Q: How does a nanobody grip a surface that is rich in acidic side chains, yet broken up by arginines and hydrophobic patches? That is the problem posed by this site on a putative amino acid kinase from Methanocella.

The target sequence: MVMLFVLKLGGSLFGHAPDILRRVADSGSDVLVVPGGGPFADLIREIDLERGLSANAAHWMAVLAMDQYAYYLHDKTGIELTPLLVRKKGVRIILPYEVLRRQDELPHSWDVTSDTIAAWMAYKTASDFIKATDVDGVMLEGQLQETVDASTLKGRETCVDRAMPGFLVEHGMDALIINGTVEGRLEDALKGKTVKGTKIRGK

The starting nanobody: EVQLVESGGGQVETGGSLRLSCQASGSPISGYLFAWFRQRPGKEREFVATIIPVILSTTYGSSVKGRFTISRDNAKSTVYLQMNSLKPEDTAVYYCYAWLNGFESWGQGTQVTVSS

Folding the sequences together gives this model.
């Protein structure tokens, strides 16, 4: 089977993301890009802290923030947007709102952010899952973990959201966490090469 | 895993100024939302100010807008609250708050007392 990747772009990569995606588009790999919420979701969190939002409102506003980031990335790169969660050749950016509105399977809480949403999309499409972020991977006690079981990350604050470790365990699903700011690293990972980062095992 | 320690509290006269600092450790802070909250005597904890990461937009509670300024220095892993034109009703314990990825962290607080 041809490998399809789900690539989640961390919100901290906002300034780097267009260049990263242009290199991904040139890689020849089949990639579904899941945007984070970036500054858009950060604003929703600020509103929640100041004014209070219901869990449902915060959830859908944060998901819509991911769609806003998707349109920004499309504008900067020309990479096609899609509202459809399907396996397809080429590089496309998902519009998460329509997908999640039709298949509302995740908890409506701040424990679930774009990390768990992207993991869910990788699961639904039987795709390999990569998160690109601005750190080298999962750090425990100041040490980069080359490999770590998702079960050991439950309830621990790391570079992934609170819900993702439990999701990975539940579905027996792996994730690769890499630093997307390092030139060539993501491209090598998409070719199946071993790169500096963390493999989170779904056990 | 981010740990927060506030400092800079103390006593000051009405109309005076103080600068609170919040030192963060245990993680790089560039992706964190930071905020200040306060708890006045006999009151519930209330929102004071936020600063979001990356674009650095700020928001303030109505009772402090125009007098307080939140800022951050990512290189020093420090968040600040500059408090000007202080009033007796600003007397409170001030708490630093950080949020990222579904995890929130609170400092232990620093006392600010504004005398007449």
């Amino acid at each position: 089977m041809v490998m399809l990747f789900v690539l989640k772009l961390g919100g901290s990569l906002f300034g780097h993301a267009p260049d990263i995606l242009r290199r991904v588009a040139d890689s020849g790999s089949d990639v579904l890009v899941v945007p984070g919420g970036g500054p858009f979701a950060d604003l929703i969190r600020e509103i929640d802290l100041e004014r209070g939002l219901s869990a449902n409102a915060a959830h859908w506003m944060a998901v819509l923030a991911m769609d806003q980031y998707a349109y920004y990335l499309h504008d900067k790169t020309g990479i096609e947007l899609t509202p459809l969660l399907v396996r397809k050749k080429g590089v496309r950016i998902i519009l998460p709102y329509e997908v999640l509105r039709r298949q509302d399977e995740l908890p409506h809480s701040w424990d679930v952010t774009s990390d768990t949403i992207a993991a869910w999309m990788a699961y639904k499409t039987a795709s390999d899952f990569i998160k690109a972020t601005d750190v080298d991977g999962v750090m425990l006690e100041g040490q980069l973990q080359e490999t770590v079981d998702a079960s050991t990350l439950k309830g621990r604050e790391t570079c992934v959201d609170r819900a993702m470790p439990g999701f990975l365990v539940e579905h027996g699903m792996d994730a690769l966490i890499i630093n997307g700011t390092v030139e060539g690293r993501l491209e090598d990972a998409l070719k199946g090469k071993t790169v500096k980062g963390t493999k989170i095992r779904g056990k | 895993e981010v740990q927060l320690v506030e400092s800079g509290g103390g006593q000051v006269e009405t109309g005076g100024s103080l600068r609170l600092s919040c030192q963060a450790s245990g993680s790089p802070i560039s992706g964190y939302l930071f905020a200040w909250f306060r708890q006045r005597p006999g009151k519930e904890r209330e929102f004071v100010a936020t600063i979001i990461p990356v674009i650095l937009s700020t928001t303030y509670g109505s009772s402090v807008k125009g007098r307080f300024t939140i800022s951050r220095d990512n290189a020093k892993s420090t968040v600040y609250l500059q408090m000007n034109s202080l009033k007796p009703e600003d007397t409170a314990v001030y708490y630093c708050y950080a949020w990222l990825n579904g995890f929130e962290s609170w400092g232990q607080g620093t006392q600010v007392t504004v005398s007449s």

A: It has to match charges locally while covering the nonpolar parts. All structures and effects discussed here are computed predictions about the interface, not measurements. Numbering runs sequentially along each chain, without an antibody scheme.

Q: What does L100R do in the binder's CDR3?

A: Predicted binding is essentially unchanged, so the starting design stays. Leu100 has no steady contact, and the arginine only grazes the target's Glu157, despite their opposite charges.

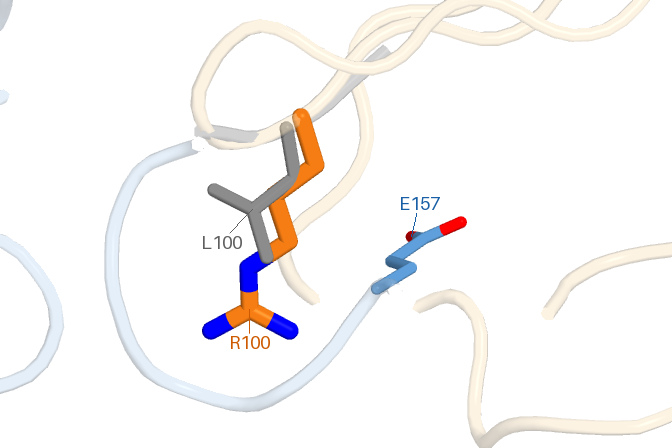
L100R beside the target's Glu157, with the old side chain gray, the new one orange and target residues blue. The close-ups each come from a single predicted structure, whose polar contacts are dashed; the text follows the consensus of the predictions, so the two can differ.

Q: And W99F, next door?

A: It makes no real difference to predicted binding and is not kept. Phenylalanine rests against the target's Arg45 and Trp110 just as tryptophan does, so a smaller aromatic ring seems sufficient.

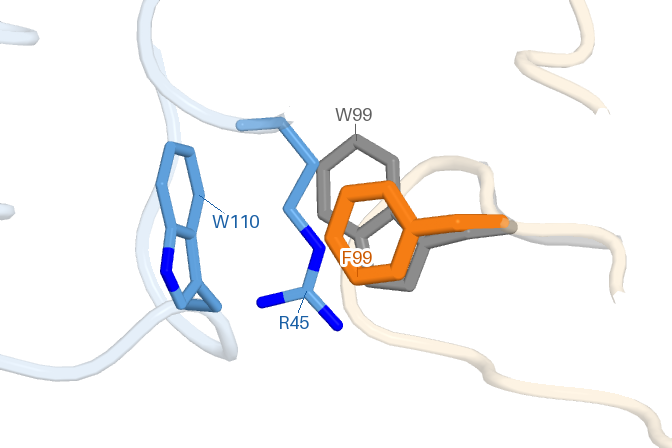
W99F with the target's Arg45 and Trp110.

Q: What about I52T in CDR2?

A: Predicted binding holds level, and isoleucine stays. Ile52 touches the target's Asp42 and Glu46, while threonine keeps only Asp42. Small shifts elsewhere, including the binder's Val54 reaching the target's Pro39, may compensate.

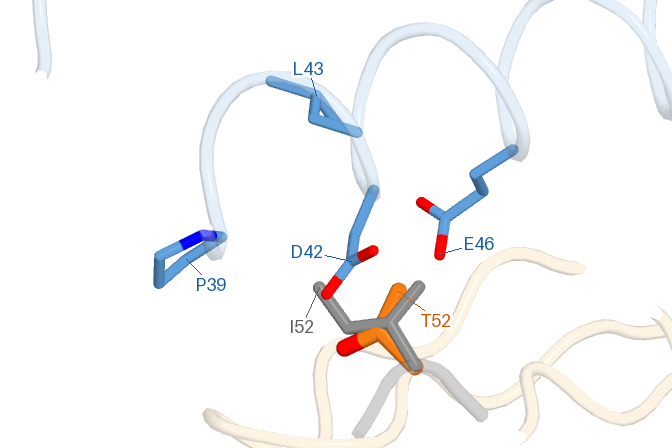
I52T with the target's Pro39, Asp42, Leu43 and Glu46.

Q: How does T59H, also in CDR2, fare?

A: It is predicted to boost binding and becomes the best design so far. Thr59 hydrogen-bonds to the target's Glu46. Histidine still lies against Glu46 but also reaches the target's Glu50, making its hydrogen bond there. The larger side chain probably helps by spanning two glutamates one helical turn apart.

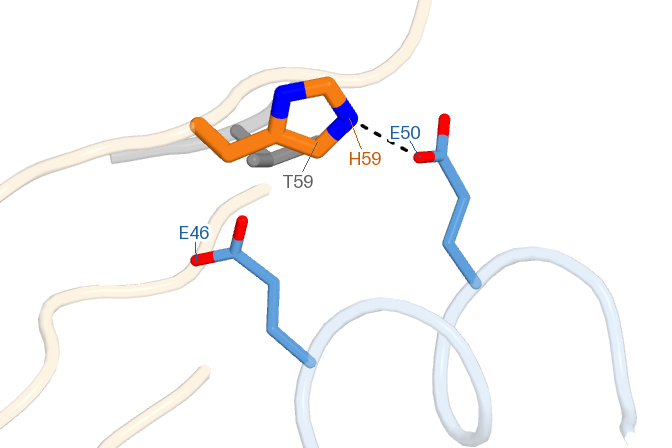
T59H with the target's Glu46 and Glu50.

Q: With His59 in place, what happens with Y97R in CDR3?

A: Predicted binding is far weaker. Tyr97 hydrogen-bonds to the target's Arg45 and leans on its Leu49. The variant has no reliable modelled placement, so repulsion between the two arginines is only a possibility.

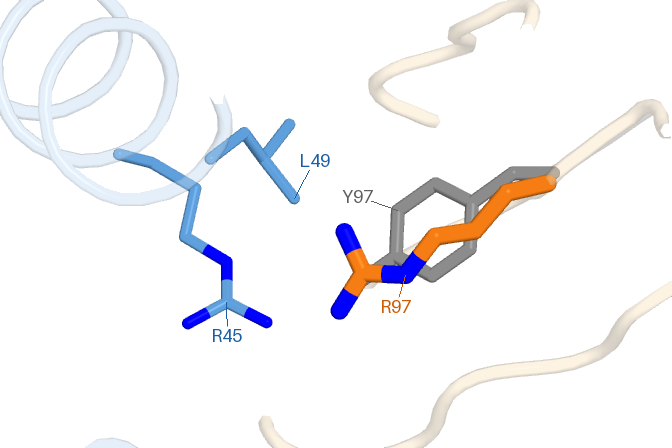
Y97R with the target's Arg45 and Leu49.

Q: And the uncharged Y97Q?

A: This too is predicted to diminish binding sharply, again with no trustworthy arrangement of the complex. Charge alone therefore cannot explain both losses. More likely, neither side chain reproduces tyrosine's combination of a ring against the target's Leu49 and a hydroxyl positioned for Arg45. Tyrosine stays.

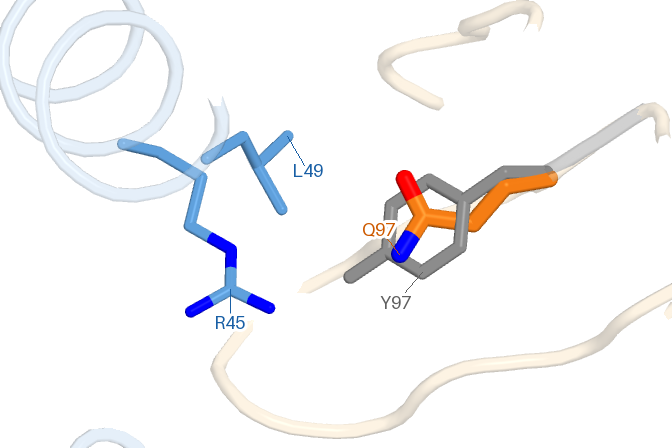
Y97Q laid onto the earlier design's pose, with the target's Arg45 and Leu49.

Q: Back in CDR2, what comes of I52Y?

A: Predicted binding is weaker, so it is dropped. Isoleucine here touches only the target's Asp42, whereas tyrosine adds Leu43 and Glu46, hydrogen-bonding to the latter. The binder's His59 also gains a hydrogen bond to Glu46, while its Thr50 loses one. These contacts don't clearly explain the decline, though the ring may crowd its neighbours.

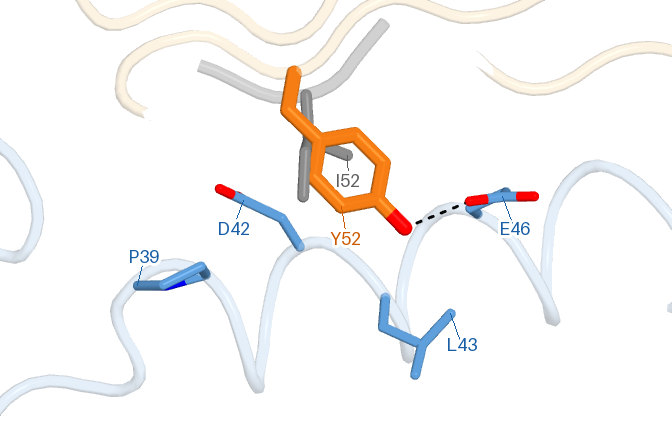
I52Y with the target's Pro39, Asp42, Leu43 and Glu46.

Q: What does S57R do in the same loop?

A: Predicted binding is stronger, making this the best design so far. Ser57 has no lasting contact, but arginine forms a salt bridge with the target's Glu46. Its length and positive charge appear to put an idle position to work against the acidic helix.

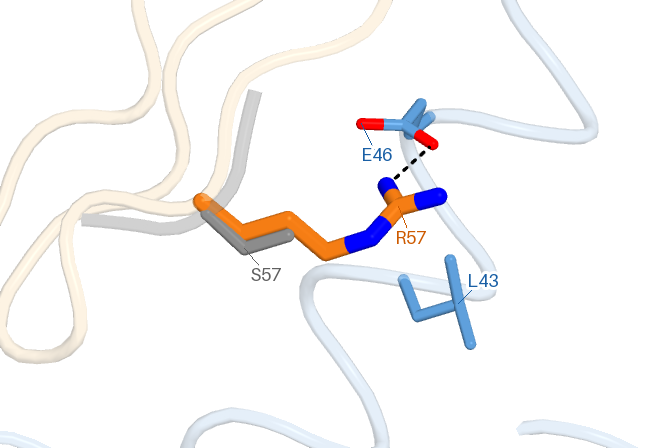
S57R with the target's Leu43 and Glu46.

Q: With His59 and Arg57 carried forward, how about W99D in CDR3?

A: The replacement is predicted to diminish binding greatly and is discarded. Aspartate makes a salt bridge with the target's Arg45, but gives up tryptophan's packing against Arg45 and Trp110. Since phenylalanine is tolerated, a broad ring seems to matter more here than an opposite charge.

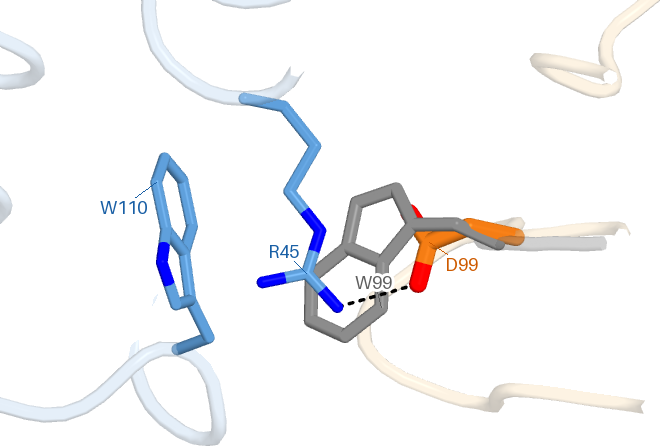
W99D with the target's Arg45 and Trp110.

Q: What about I52L + Y97H + N101W, across CDR2 and CDR3?

A: Together they leave predicted binding much weaker, and none is kept. Leu52 retains the target's Asp42 but loses Leu43, which isoleucine touches in the best design so far. His97 still meets the target's Leu49 but lacks the hydrogen bond to Arg45. Trp101 preserves asparagine's contacts with the target's Val160, Asp161 and Arg162, and adds Cys159. Losing Tyr97 is a plausible cause, given the earlier variants, but this combination cannot isolate it.

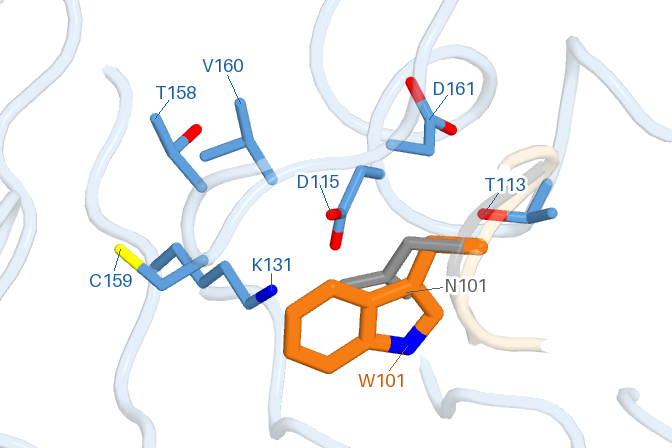
N101W with nearby target residues, including Cys159, Val160 and Asp161.

Q: And G31S + I52T + L100R, one replacement in each CDR?

A: The combination is predicted to boost binding, and all three enter the best design so far. Position 31 has no steady target contact before or after. Thr52 keeps the target's Asp42 and lets go of Leu43. Arg100, unlike leucine, forms a salt bridge with the target's Glu157 and a hydrogen bond to the backbone of Thr158, which the binder's Asn101 now also engages.

That tighter hold on the loop may explain the gain. However, I52T and L100R are each neutral in the starting design, and G31S is never tested alone, so no single replacement can take the credit.

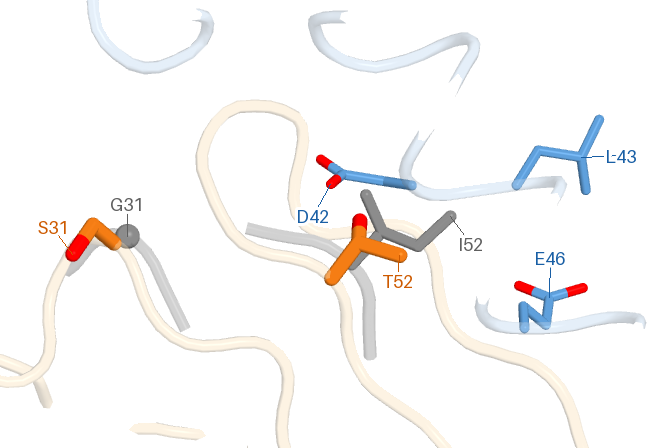
I52T and G31S, with the target's Asp42, Leu43 and Glu46.

Q: What is the effect of L33V in CDR1?

A: Predicted binding barely moves, and leucine stays. Both side chains sit against the target's Arg45, suggesting that a shorter hydrophobic group can do the same job.

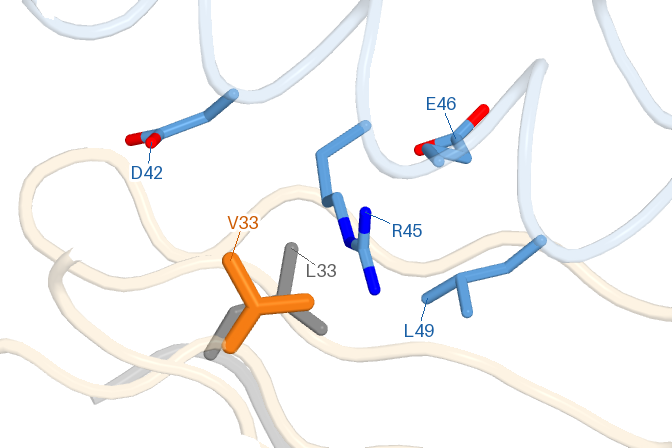
L33V with the target's Asp42, Arg45, Glu46 and Leu49.

Q: How does P53L + R100V + G102R, in CDR2 and CDR3, turn out?

A: Predicted binding becomes far weaker, so the set is rejected. Leu53 loses proline's contact with the target's Asp42. Val100 merely brushes the target's Glu157, forfeiting the salt bridge and the hydrogen bond to Thr158. Gly102 makes a backbone hydrogen bond to the target's Arg162; Arg102 instead contacts Thr113 and Asp161 and brings its positive charge near the target's Lys8. The binder's Tyr32 also loses Glu157. Any of these changes could contribute.

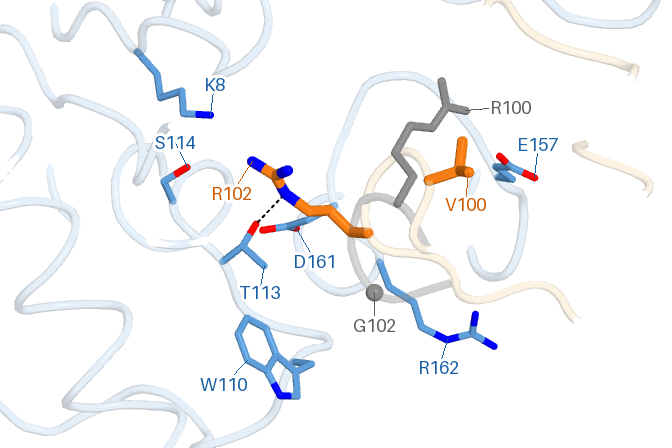
G102R and R100V with nearby target residues, including Lys8, Thr113, Glu157, Asp161 and Arg162.

Q: What happens with T50E in CDR2?

A: It is predicted to diminish binding severely, and threonine stays. Thr50 lies against the target's Glu46. The variant cannot be placed with confidence, but a longer, negative side chain would plausibly crowd and repel that glutamate.

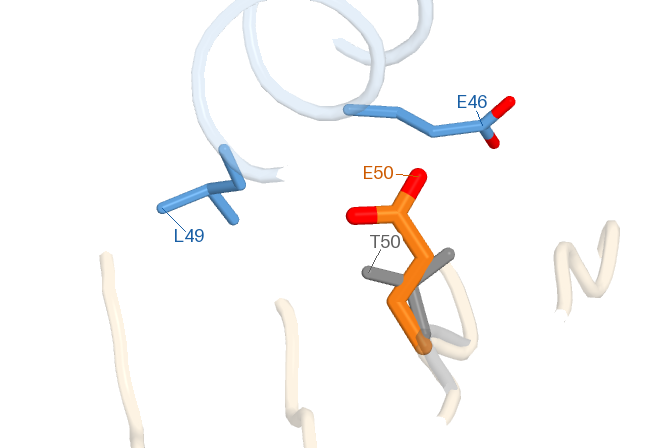
T50E laid onto the earlier design's pose, with the target's Glu46 and Leu49.

Q: And T50M + Y97E + N101K, in CDR2 and CDR3?

A: Predicted binding is much weaker, and none carries forward. The replacements remove the binder's Thr50 from beside the target's Glu46, Tyr97 from Arg45 and Leu49, and Asn101 from the loop running from Thr158 to Arg162. The modelled complex is too uncertain to reveal new contacts or apportion blame.

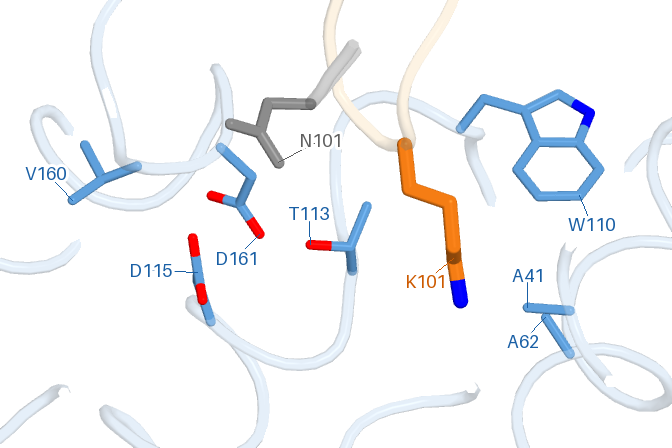
N101K with nearby target residues, including Asp115, Val160 and Asp161.

Q: What does S30V do in CDR1?

A: Predicted binding stays about the same, so serine remains. In the best design so far, Ser30 has no persistent contact, and valine only skims the target's Asp134. The position seems peripheral.

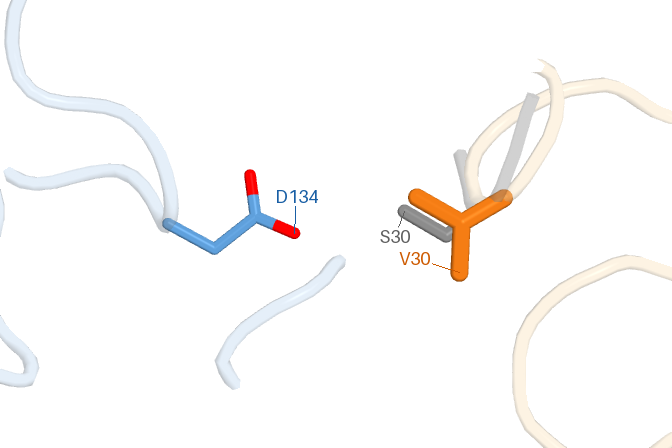
S30V with the target's Asp134.

Q: Which design is best overall?

A: The one carrying G31S + I52T + S57R + T59H + L100R. Its predicted binding is far stronger than the starting design's, and its interface is modelled with confidence.

Its sequence: EVQLVESGGGQVETGGSLRLSCQASGSPISSYLFAWFRQRPGKEREFVATITPVILRTHYGSSVKGRFTISRDNAKSTVYLQMNSLKPEDTAVYYCYAWRNGFESWGQGTQVTVSS

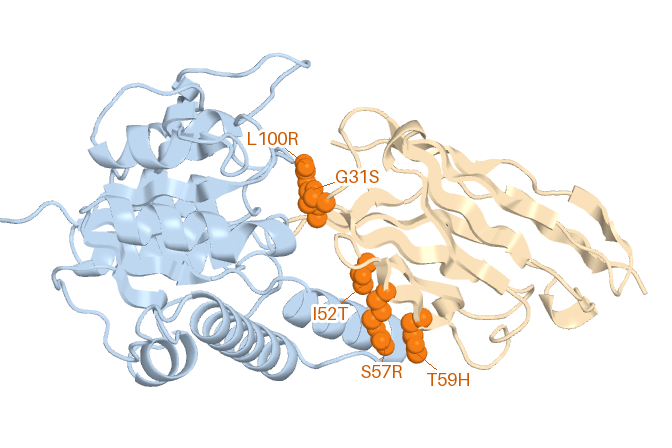
The final complex, with the target pale blue, the binder pale orange and side chains that differ from the start as orange spheres.

Q: So what does this target want from a binder?

A: Along the target's acidic helix, the predictions favor positive or hydrogen-bonding side chains with enough reach: the binder's Arg57 for Glu46 and His59 for Glu50. Nearby, they favor compact residues at binder positions 50 and 52.

Around the target's Arg45, Leu49 and Trp110, they favor aromatic rings: tyrosine at binder position 97, and tryptophan or phenylalanine at 99. The binder's Glu104 supplies a salt bridge to Arg45 throughout.

The target's loop from Gly155 to Arg162 is held by the binder's Tyr32, Arg100, Asn101, Gly102 and Phe103, through charge pairing, backbone hydrogen bonds and packing, though their individual contributions remain unresolved.

The predictions argue against glutamate at binder position 50, a bulky ring at 52, replacing Tyr97, and trading the ring at 99 for a salt bridge.